The target is a DUF2087 domain-containing protein from Gammaproteobacteria, and its sequence, which may be one domain of the full protein, is: MTALEEAEDLLRKLLRPGRLQGFPSHPDRRDTVLAVAAGALMRRHPYGEKEINELLIDWLKSVRARIDHVTLRRRMVDCGFLKRTRDGSRYLLNYGRVAGVLGDPAPRVDAGVILANARHRTTRT
The binder is a nanobody, a single antibody domain of 114 residues numbered straight along the chain, and its starting sequence is: QVQLQESGGGLVQAGGSLRLSCAASGSDIGFPPMGWYRQAPGKQREFVAISGVTATLYAGSVKGRFTISRDNAKNTVYLQMNSLEPEDTAVYYCNVQLLAAEYWGQGTQVTVSA

Here is the predicted structure of the unmutated complex.
């Protein structure tokens, strides 16, 4: 099973209740969720804080999470998926960290679509 | 392997409007971020606008005057440029961003005369 297939399987399981209820506590599972979230960002774009916050808020909405975006952003920095620019004013996607989790070349994994498919199936049964 | 076809550039007087289009074609690309950069003579290429996975971003210099929109069924992004100024004169490049790679159009010239 590829790293992509493992990440999608994990997201299907986590999103089965119809929302992302929290980040997994196990480091490998947590890193997968963070890598998927980071994969929604543009590579090589130096995000200002307002810009990155808007994107993270929207990502959290797409998975119906109740986690605030500051918590997500800090976790992404702490776990190495976001880096600060040299002058400290901007955030950059750490592609190498994402590719280490999702495979290289790293795909964009659309967690919102995975949630939509899970909710559709659950609603019908 | 993504091909980008831009259109809609031209010459316009200050205060005028133009609408740029960029159609993406090729292998199944999903719904990646798509947008516009520009390069004026003697300057570095700069960000203009992008319709991302979850949000739309604008450069500060164009906010309120330019509007990006997207038709995912046609894999096409549009840039409506209003209240054009001579400083907007540049070659405008379409950009598609897969996470591991990005693609650029050939560019379309926009010239704004005083």
């Amino acid at each position: 099973m590829t790293a992509l297939e493992e990440a999608e399987d994990l997201l299907r399981k986590l999103l089965r209740p119809g929302r992302l209820q929290g980040f997994p506590s196990h480091p490998d599972r947590r890193d997968t969720v963070l890598a998927v979230a980071a994969g929604a960002l543009m590579r090589r774009h130096p995000y200002g804080e307002k810009e990155i916050n808007e994107l993270l808020i929207d990502w959290l909405k797409s998975v119906r999470a109740r986690i605030d975006h500051v918590t997500l952003r800090r976790r992404m920095v702490d776990c190495g998926f976001l880096k600060r620019t040299r002058d400290g004013s901007r955030y950059l996607l750490n592609y190498g960290r994402v590719a280490g989790v999702l495979g290289d070349p790293a795909p964009r994994v659309d967690a919102g679509v995975i949630l939509a498919n899970a909710r559709h199936r659950t609603t019908r049964t | 392997q993504v091909q980008l076809q831009e259109s809609g550039g031209g010459l316009v007087q200050a205060g005028g409007s133009l609408r740029l289009s960029c159609a993406a074609s090729g292998s199944d690309i999903g719904f990646p971020p798509m947008g516009w950069y520009r390069q004026a003579p003697g300057k570095q290429r700069e960000f203009v606008a992008i319709s991302g996975v979850t949000a739309t971003l604008y450069a500060g210099s164009v906010k309120g005057r330019f509007t990006i929109s997207r038709d995912n069924a046609k894999n096409t992004v549009y840039l409506q440029m209003n209240s054009l100024e001579p400083e907007d004169t540049a070659v405008y490049y379409c950009n598609v961003q897969l996470l591991a790679a990005e693609y650029w159009g050939q560019g379309t010239q926009v010239t704004v005369s005083a």

Everything below, structures and outcomes alike, comes from computation; nothing here has been measured in an assay.

The site on the target is mixed in character. Gly39, Ala40, Leu41 and Met42 form a greasy stretch, with Leu55, Trp59, Leu93 and Tyr95 adding more nonpolar surface. Around it lie positive charges (Arg43, Arg44, Arg108) and negative ones (Glu51, Glu54, Asp58). The nanobody meets this surface with all three of its variable loops. In the starting model, Pro33 of CDR1 rests on Arg108. In CDR2, Ile50 meets Met42, Thr54 and Ala55 reach Asp58, Trp59 and Leu55, and Leu57 sits against Tyr47 and Glu51. In CDR3, Leu99 and Ala100 lie among Gly39, Tyr95 and the loop from Pro105 to Arg108. Each variant below is compared with the incumbent, the best design so far.

The first variant puts asparagine in place of Gln97, in CDR3. The glutamine touches Met42, and its backbone hydrogen-bonds to Arg108. With asparagine introduced, the predicted affinity of the binder for the target rises, and this variant becomes the incumbent. Asn97 keeps both contacts, while its side chain adds hydrogen bonds to the backbone of Arg43 and to Arg108. Pro33 now also touches Met42. The likely reason is that the shorter polar side chain fits better between the two arginines.

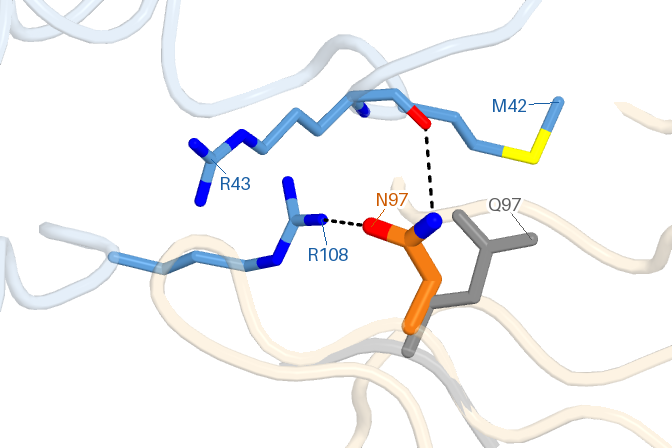
Asparagine in place of Gln97, with the old side chain gray, the new one orange, and target residues Met42, Arg43 and Arg108 blue. These views use one predicted model apiece and draw its polar contacts as dashes; the text follows the consensus of the predictions, so the two can differ.

Next comes leucine in place of Pro33, in CDR1, where the proline touches Met42 and Arg108. Checked in silico, the change looks like a severe binder downgrade, so the incumbent stays. Leu33 touches Leu41 and Met42 but leaves Arg108, and Asn97 loses two hydrogen bonds, one to the backbone of Arg43 and one from its own backbone to Arg108. The extra greasy contact probably does not repay those polar losses.

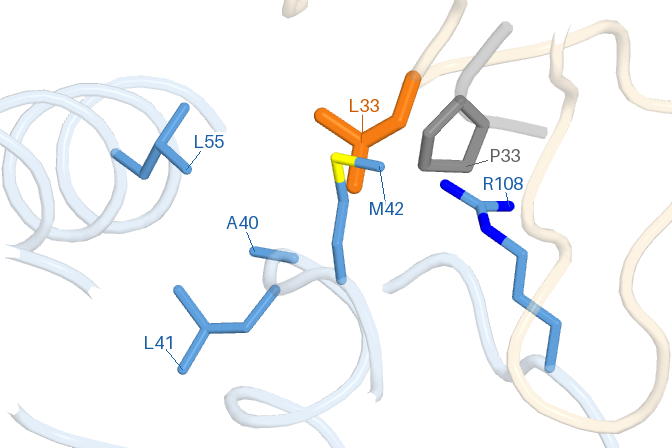
Leucine in place of Pro33, shown with target residues Leu41, Met42 and Arg108.

The next variant carries tyrosine in place of Leu98, a CDR3 residue that only grazes Arg108. The predicted effect is strongly unfavorable for binding, and the change is dropped. Tyr98 does make fuller contact with Arg108, and the backbone of Ile29 gains a hydrogen bond to the same arginine. In exchange, Asn97 loses its backbone bond there and Leu99 comes away from Tyr95. A plausible reading is that the larger aromatic ring disturbs its neighbors.

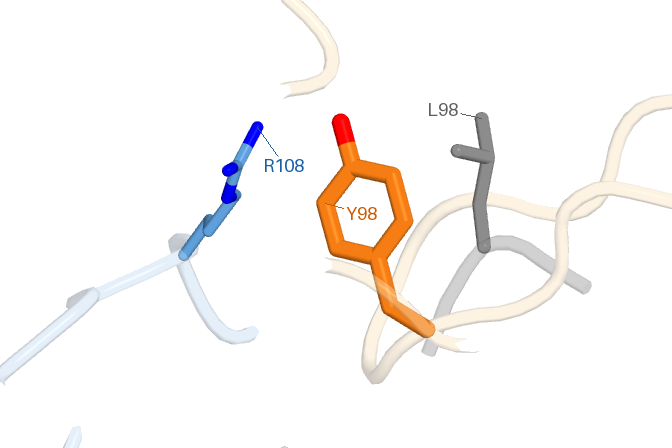
Tyrosine in place of Leu98, shown with target residue Arg108.

Two changes now arrive together: valine in place of Pro33 and isoleucine in place of Leu99. The proline touches Met42 and Arg108; the leucine, in CDR3, touches Tyr95 and Arg108. From what the model says, the pair likely diminishes binding by a wide margin, and the incumbent is kept. The model finds no placement it trusts for either new residue, so contacts cannot explain the drop, nor can it be assigned to one change.

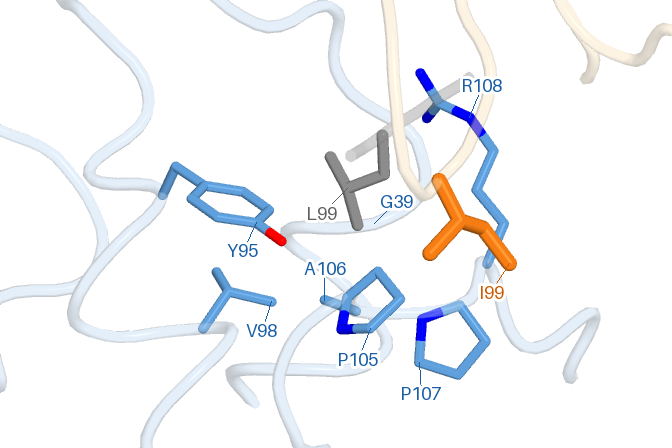
Isoleucine in place of Leu99, laid onto the earlier design's pose, with target residues Tyr95, Pro107 and Arg108.

Leucine in place of Thr54 tests the tip of CDR2, where the threonine makes only slight contact with Asp58. With leucine introduced, the predicted affinity holds about steady, which is not enough to displace the incumbent. Leu54 settles against both Asp58 and Trp59, but Leu57 loses its contacts with Tyr47 and Glu51. The nonpolar gain at one end of the loop and the loss at the other may roughly cancel.

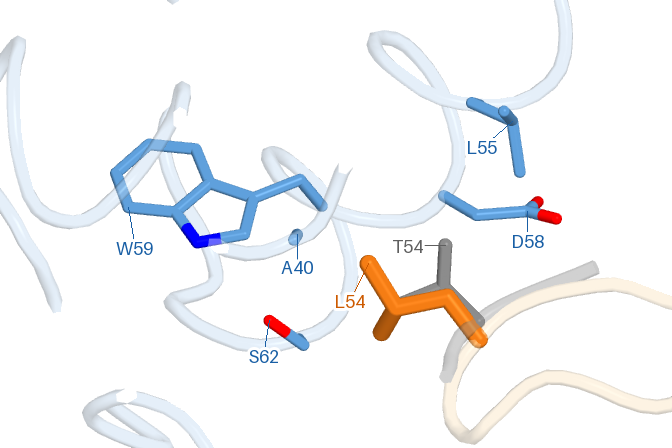
Leucine in place of Thr54, shown with target residues Asp58 and Trp59.

The following variant combines serine in place of Asp28, a CDR1 residue with no steady contact, and aspartate in place of Asn97, which holds Met42, Arg43 and Arg108. Checked in silico, the pair looks like a wash, and the incumbent remains. Asp97 keeps its predecessor's reach and forms a salt bridge with Arg108. Opposite charges suit each other here, yet the contacts do not show why no net gain follows.

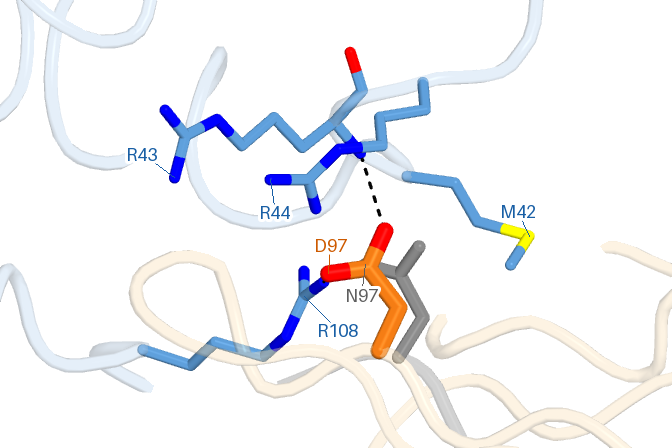
Aspartate in place of Asn97, shown with target residues Met42, Arg43 and Arg108.

Another pair joins glutamine in place of Leu57 to isoleucine in place of Leu99. Leu57, in CDR2, touches Tyr47, Glu51 and Leu55; Leu99 touches Tyr95 and Arg108. The predicted effect is heavily unfavorable for binding, and neither change is carried forward. No reliable pose emerges for either residue. Polar glutamine may suit the contact with Leu55 poorly, but the pairing hides each change's share.

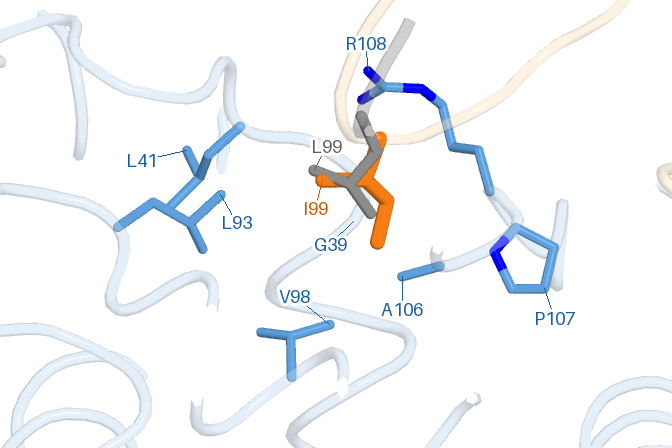
Isoleucine in place of Leu99, shown with target residues Gly39, Leu93 and Arg108.

Serine in place of Pro33 is then tried with aspartate in place of Asn97. The old residues share Met42 and Arg108, and Asn97 also bonds to the backbone of Arg43. From what the model says, this pair likely diminishes binding severely, and the incumbent stands. The modelled contacts are too uncertain to read. Serine offers less nonpolar surface to Met42, which may contribute.

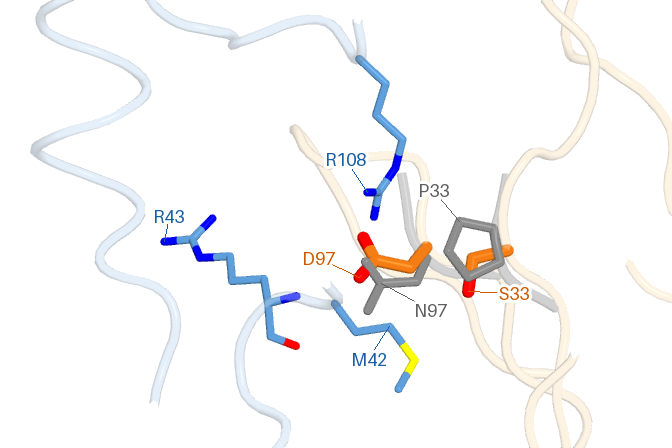
Aspartate in place of Asn97 and serine in place of Pro33, laid onto the earlier design's pose, with target residues Met42, Arg43 and Arg108.

Arginine in place of Glu102 reverses a charge near the end of CDR3, where the glutamate lies at the edge of contact with Arg43 and Arg44. With arginine introduced, the predicted affinity falls steeply, and the change is discarded. The new side chain has no dependable position, but repulsion is the likely reason: a positive charge now faces two others.

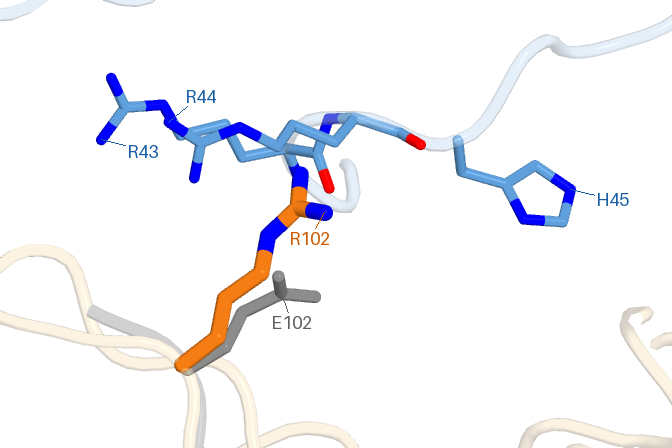
Arginine in place of Glu102, laid onto the earlier design's pose, with target residues Arg43 and Arg44.

Methionine in place of Pro33 offers a long, flexible, nonpolar side chain where the proline touches Met42 and Arg108. Checked in silico, it looks like a marked binder downgrade, leaving the incumbent unchanged. The model gives no firm contacts for Met33. Since methionine is itself nonpolar, greasiness alone is evidently not what this position rewards; its different size and shape may matter.

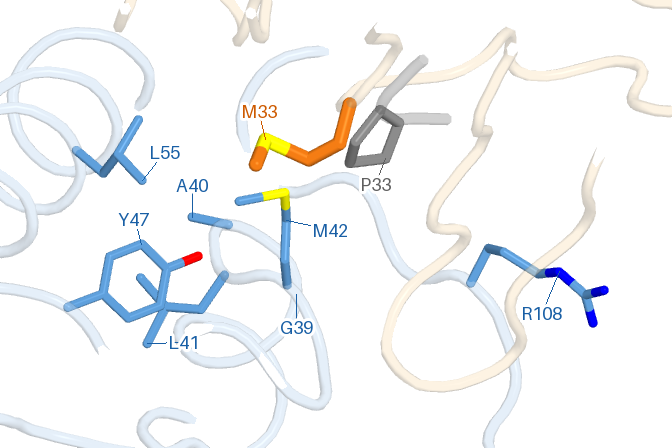
Methionine in place of Pro33, shown with target residues Leu41, Met42 and Arg108.

Alanine in place of Leu99 trims the CDR3 side chain that touches Tyr95 and Arg108. The predicted effect is very unfavorable for binding, and the leucine is retained. Ala99 has no trustworthy pose. The simplest inference is lost size: alanine is too small to fill the space leucine occupied beside Tyr95.

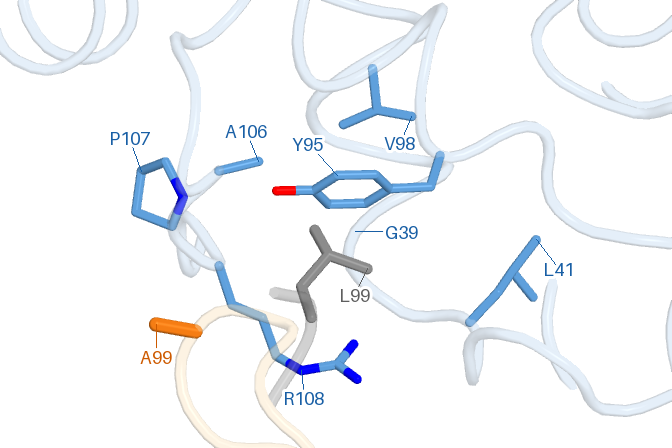
Alanine in place of Leu99, laid onto the earlier design's pose, with target residues Tyr95 and Arg108.

Phenylalanine in place of Leu57 enlarges the CDR2 residue that touches Tyr47, Glu51 and Leu55. From what the model says, the change likely diminishes binding by a large amount, so it goes no further. Phe57 still meets Glu51 and Leu55 but no longer Tyr47. The bulkier ring probably fits this spot less well than leucine.

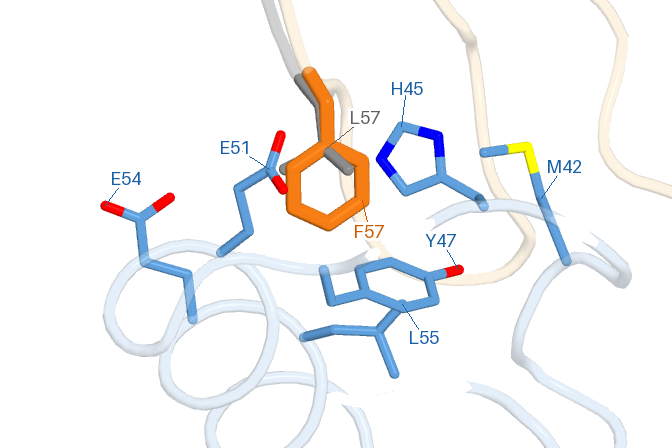
Phenylalanine in place of Leu57, shown with target residues Tyr47, Glu51 and Leu55.

Leucine in place of Pro33 returns, now alongside aspartate in place of Asn97. The incumbent's residues there reach Met42, Arg43 and Arg108. With both introduced, the predicted affinity falls sharply, and the incumbent holds. Neither residue is placed with confidence. Leucine at 33 did as badly without the aspartate, so the added negative charge evidently does not rescue it.

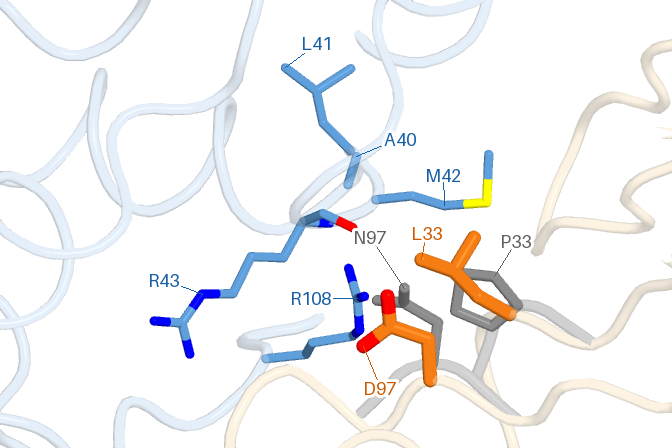
Aspartate in place of Asn97 and leucine in place of Pro33, laid onto the earlier design's pose, with target residues Leu41, Met42, Arg43 and Arg108.

Tryptophan in place of Leu98 puts the largest natural side chain at the CDR3 position that just brushes Arg108. Checked in silico, it looks like a serious binder downgrade and is set aside. No clear contacts appear for Trp98. As with tyrosine here, sheer aromatic bulk is the probable difficulty.

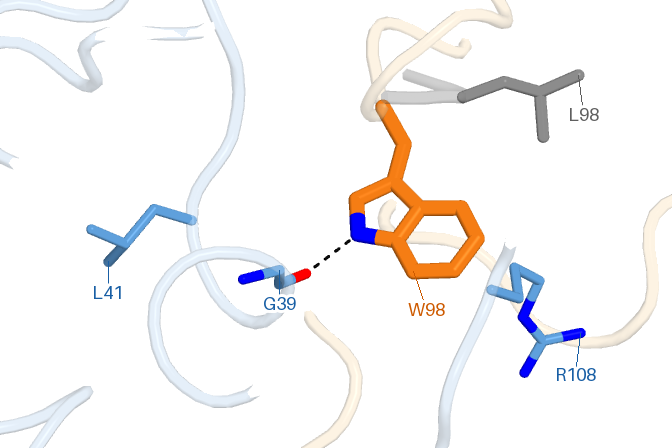
Tryptophan in place of Leu98, shown with target residues Gly39, Leu41 and Arg108.

Lysine in place of Ile50 brings a positive charge to the CDR2 residue that touches Met42. The predicted effect is deeply unfavorable for binding, and the isoleucine stays. Lys50 finds no settled pose. A charged side chain is likely a poor match for nonpolar Met42, which has no opposite charge to offer.

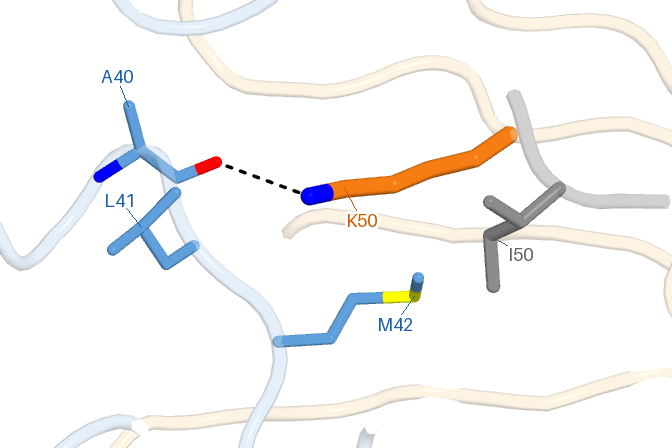
Lysine in place of Ile50, shown with target residues Ala40, Leu41 and Met42.

Glutamate in place of Asn97 comes together with tyrosine in place of Leu99. The asparagine holds Met42, Arg43 and Arg108; the leucine touches Tyr95 and Arg108. From what the model says, the pair likely diminishes binding, plainly though not drastically, and the incumbent survives. Glu97 gains a salt bridge with Arg44, and Tyr99 bonds to the backbone of Ala38 and touches Arg43, Leu93 and Ala106. Against this, Ala100 loses Pro105. The contacts, richer overall, do not explain the decline.

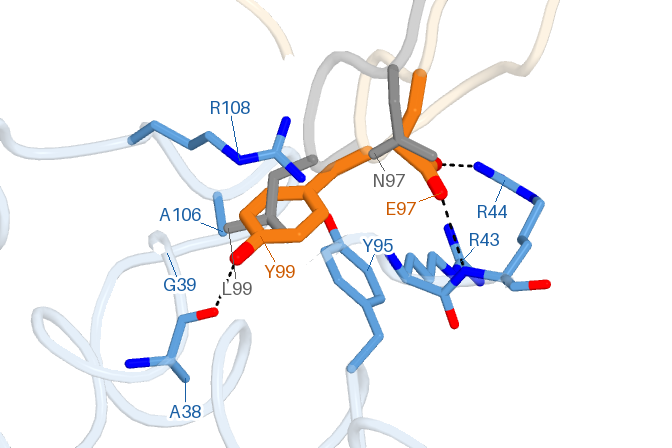
Tyrosine in place of Leu99 and glutamate in place of Asn97, shown with target residues Ala38, Arg43, Arg44 and Tyr95.

Leucine in place of Pro33 is paired next with glycine in place of Ala100, a CDR3 residue touching Tyr95 and Pro105. With the two introduced, the predicted affinity drops far below the incumbent's, and both are rejected. Neither new residue has a confident position. Leucine at 33 is enough to account for a large loss, so the glycine's own effect stays unknown.

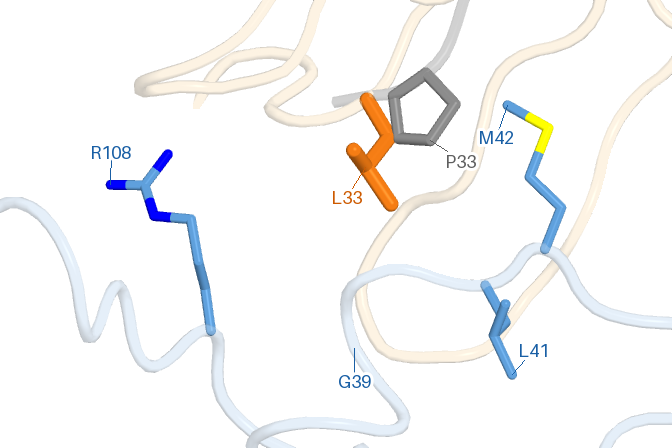
Leucine in place of Pro33, shown with target residues Leu41, Met42 and Arg108.

Asparagine in place of Phe31, in CDR1, is combined with isoleucine in place of Val53, in CDR2. Neither old residue has a steady contact with the target. Checked in silico, the pair looks like a binder upgrade, and it replaces the incumbent. Ile53 now touches Asp58, Trp59 and Ser62, and its backbone hydrogen-bonds to Asp58. The backbone of residue 31 bonds to Arg108, while that of Asn97 gives up its own bond there. Isoleucine's slightly larger nonpolar side chain may help it reach Trp59, but the two changes are not separated.

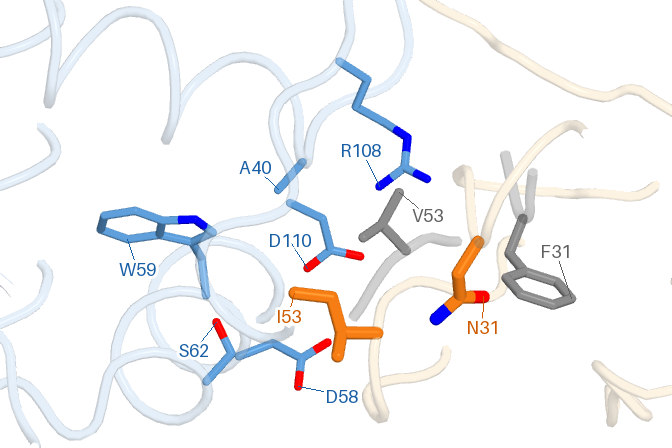
Isoleucine in place of Val53 and asparagine in place of Phe31, shown with target residues Asp58, Trp59, Ser62 and Arg108.

That last variant is the best design overall, predicted to bind far better than the start, from which it differs by asparagine at 31, isoleucine at 53 and asparagine at 97: QVQLQESGGGLVQAGGSLRLSCAASGSDIGNPPMGWYRQAPGKQREFVAISGITATLYAGSVKGRFTISRDNAKNTVYLQMNSLEPEDTAVYYCNVNLLAAEYWGQGTQVTVSA

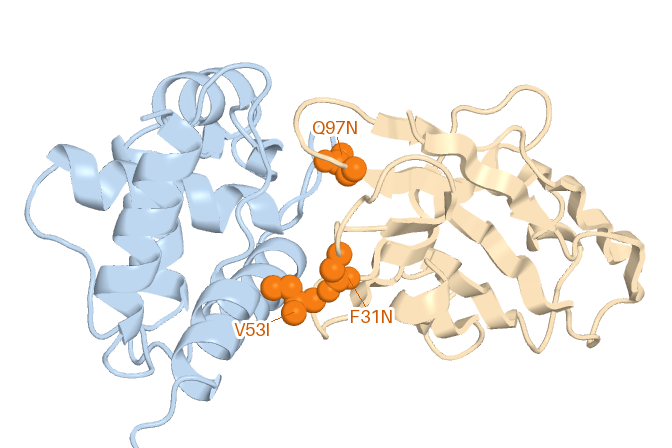
The whole final complex, with the target pale blue, the binder pale orange, and the side chains that differ from the start as orange spheres.

What does this target want from a binder? The predictions favor compact nonpolar side chains over its greasy patch. Leucine at 99 suits the surface around Gly39 and Tyr95; alanine alone is far worse, and isoleucine and tyrosine fail only in company, so their own effects are less certain. Leucine at 57 is preferred over phenylalanine, and isoleucine at 50 over lysine. Proline at 33 should be left alone: leucine and methionine each fail on their own, and valine and serine fail in pairs. Position 98 should not receive a large aromatic ring.

Near the arginines, the predictions favor polar or negative side chains. Asparagine at 97 improves on glutamine; aspartate there is roughly neutral when paired with serine at 28, so a full charge brings no evident bonus. Glutamate at 102, which pairs with Arg44 in the final model, should not become positive. Toward Asp58 and Trp59, isoleucine at 53 looks promising, though its benefit is unproven apart from asparagine at 31, and position 54 tolerates leucine without gain. Above all, more contacts do not guarantee a better prediction: a new side chain must also leave its neighbors' contacts intact.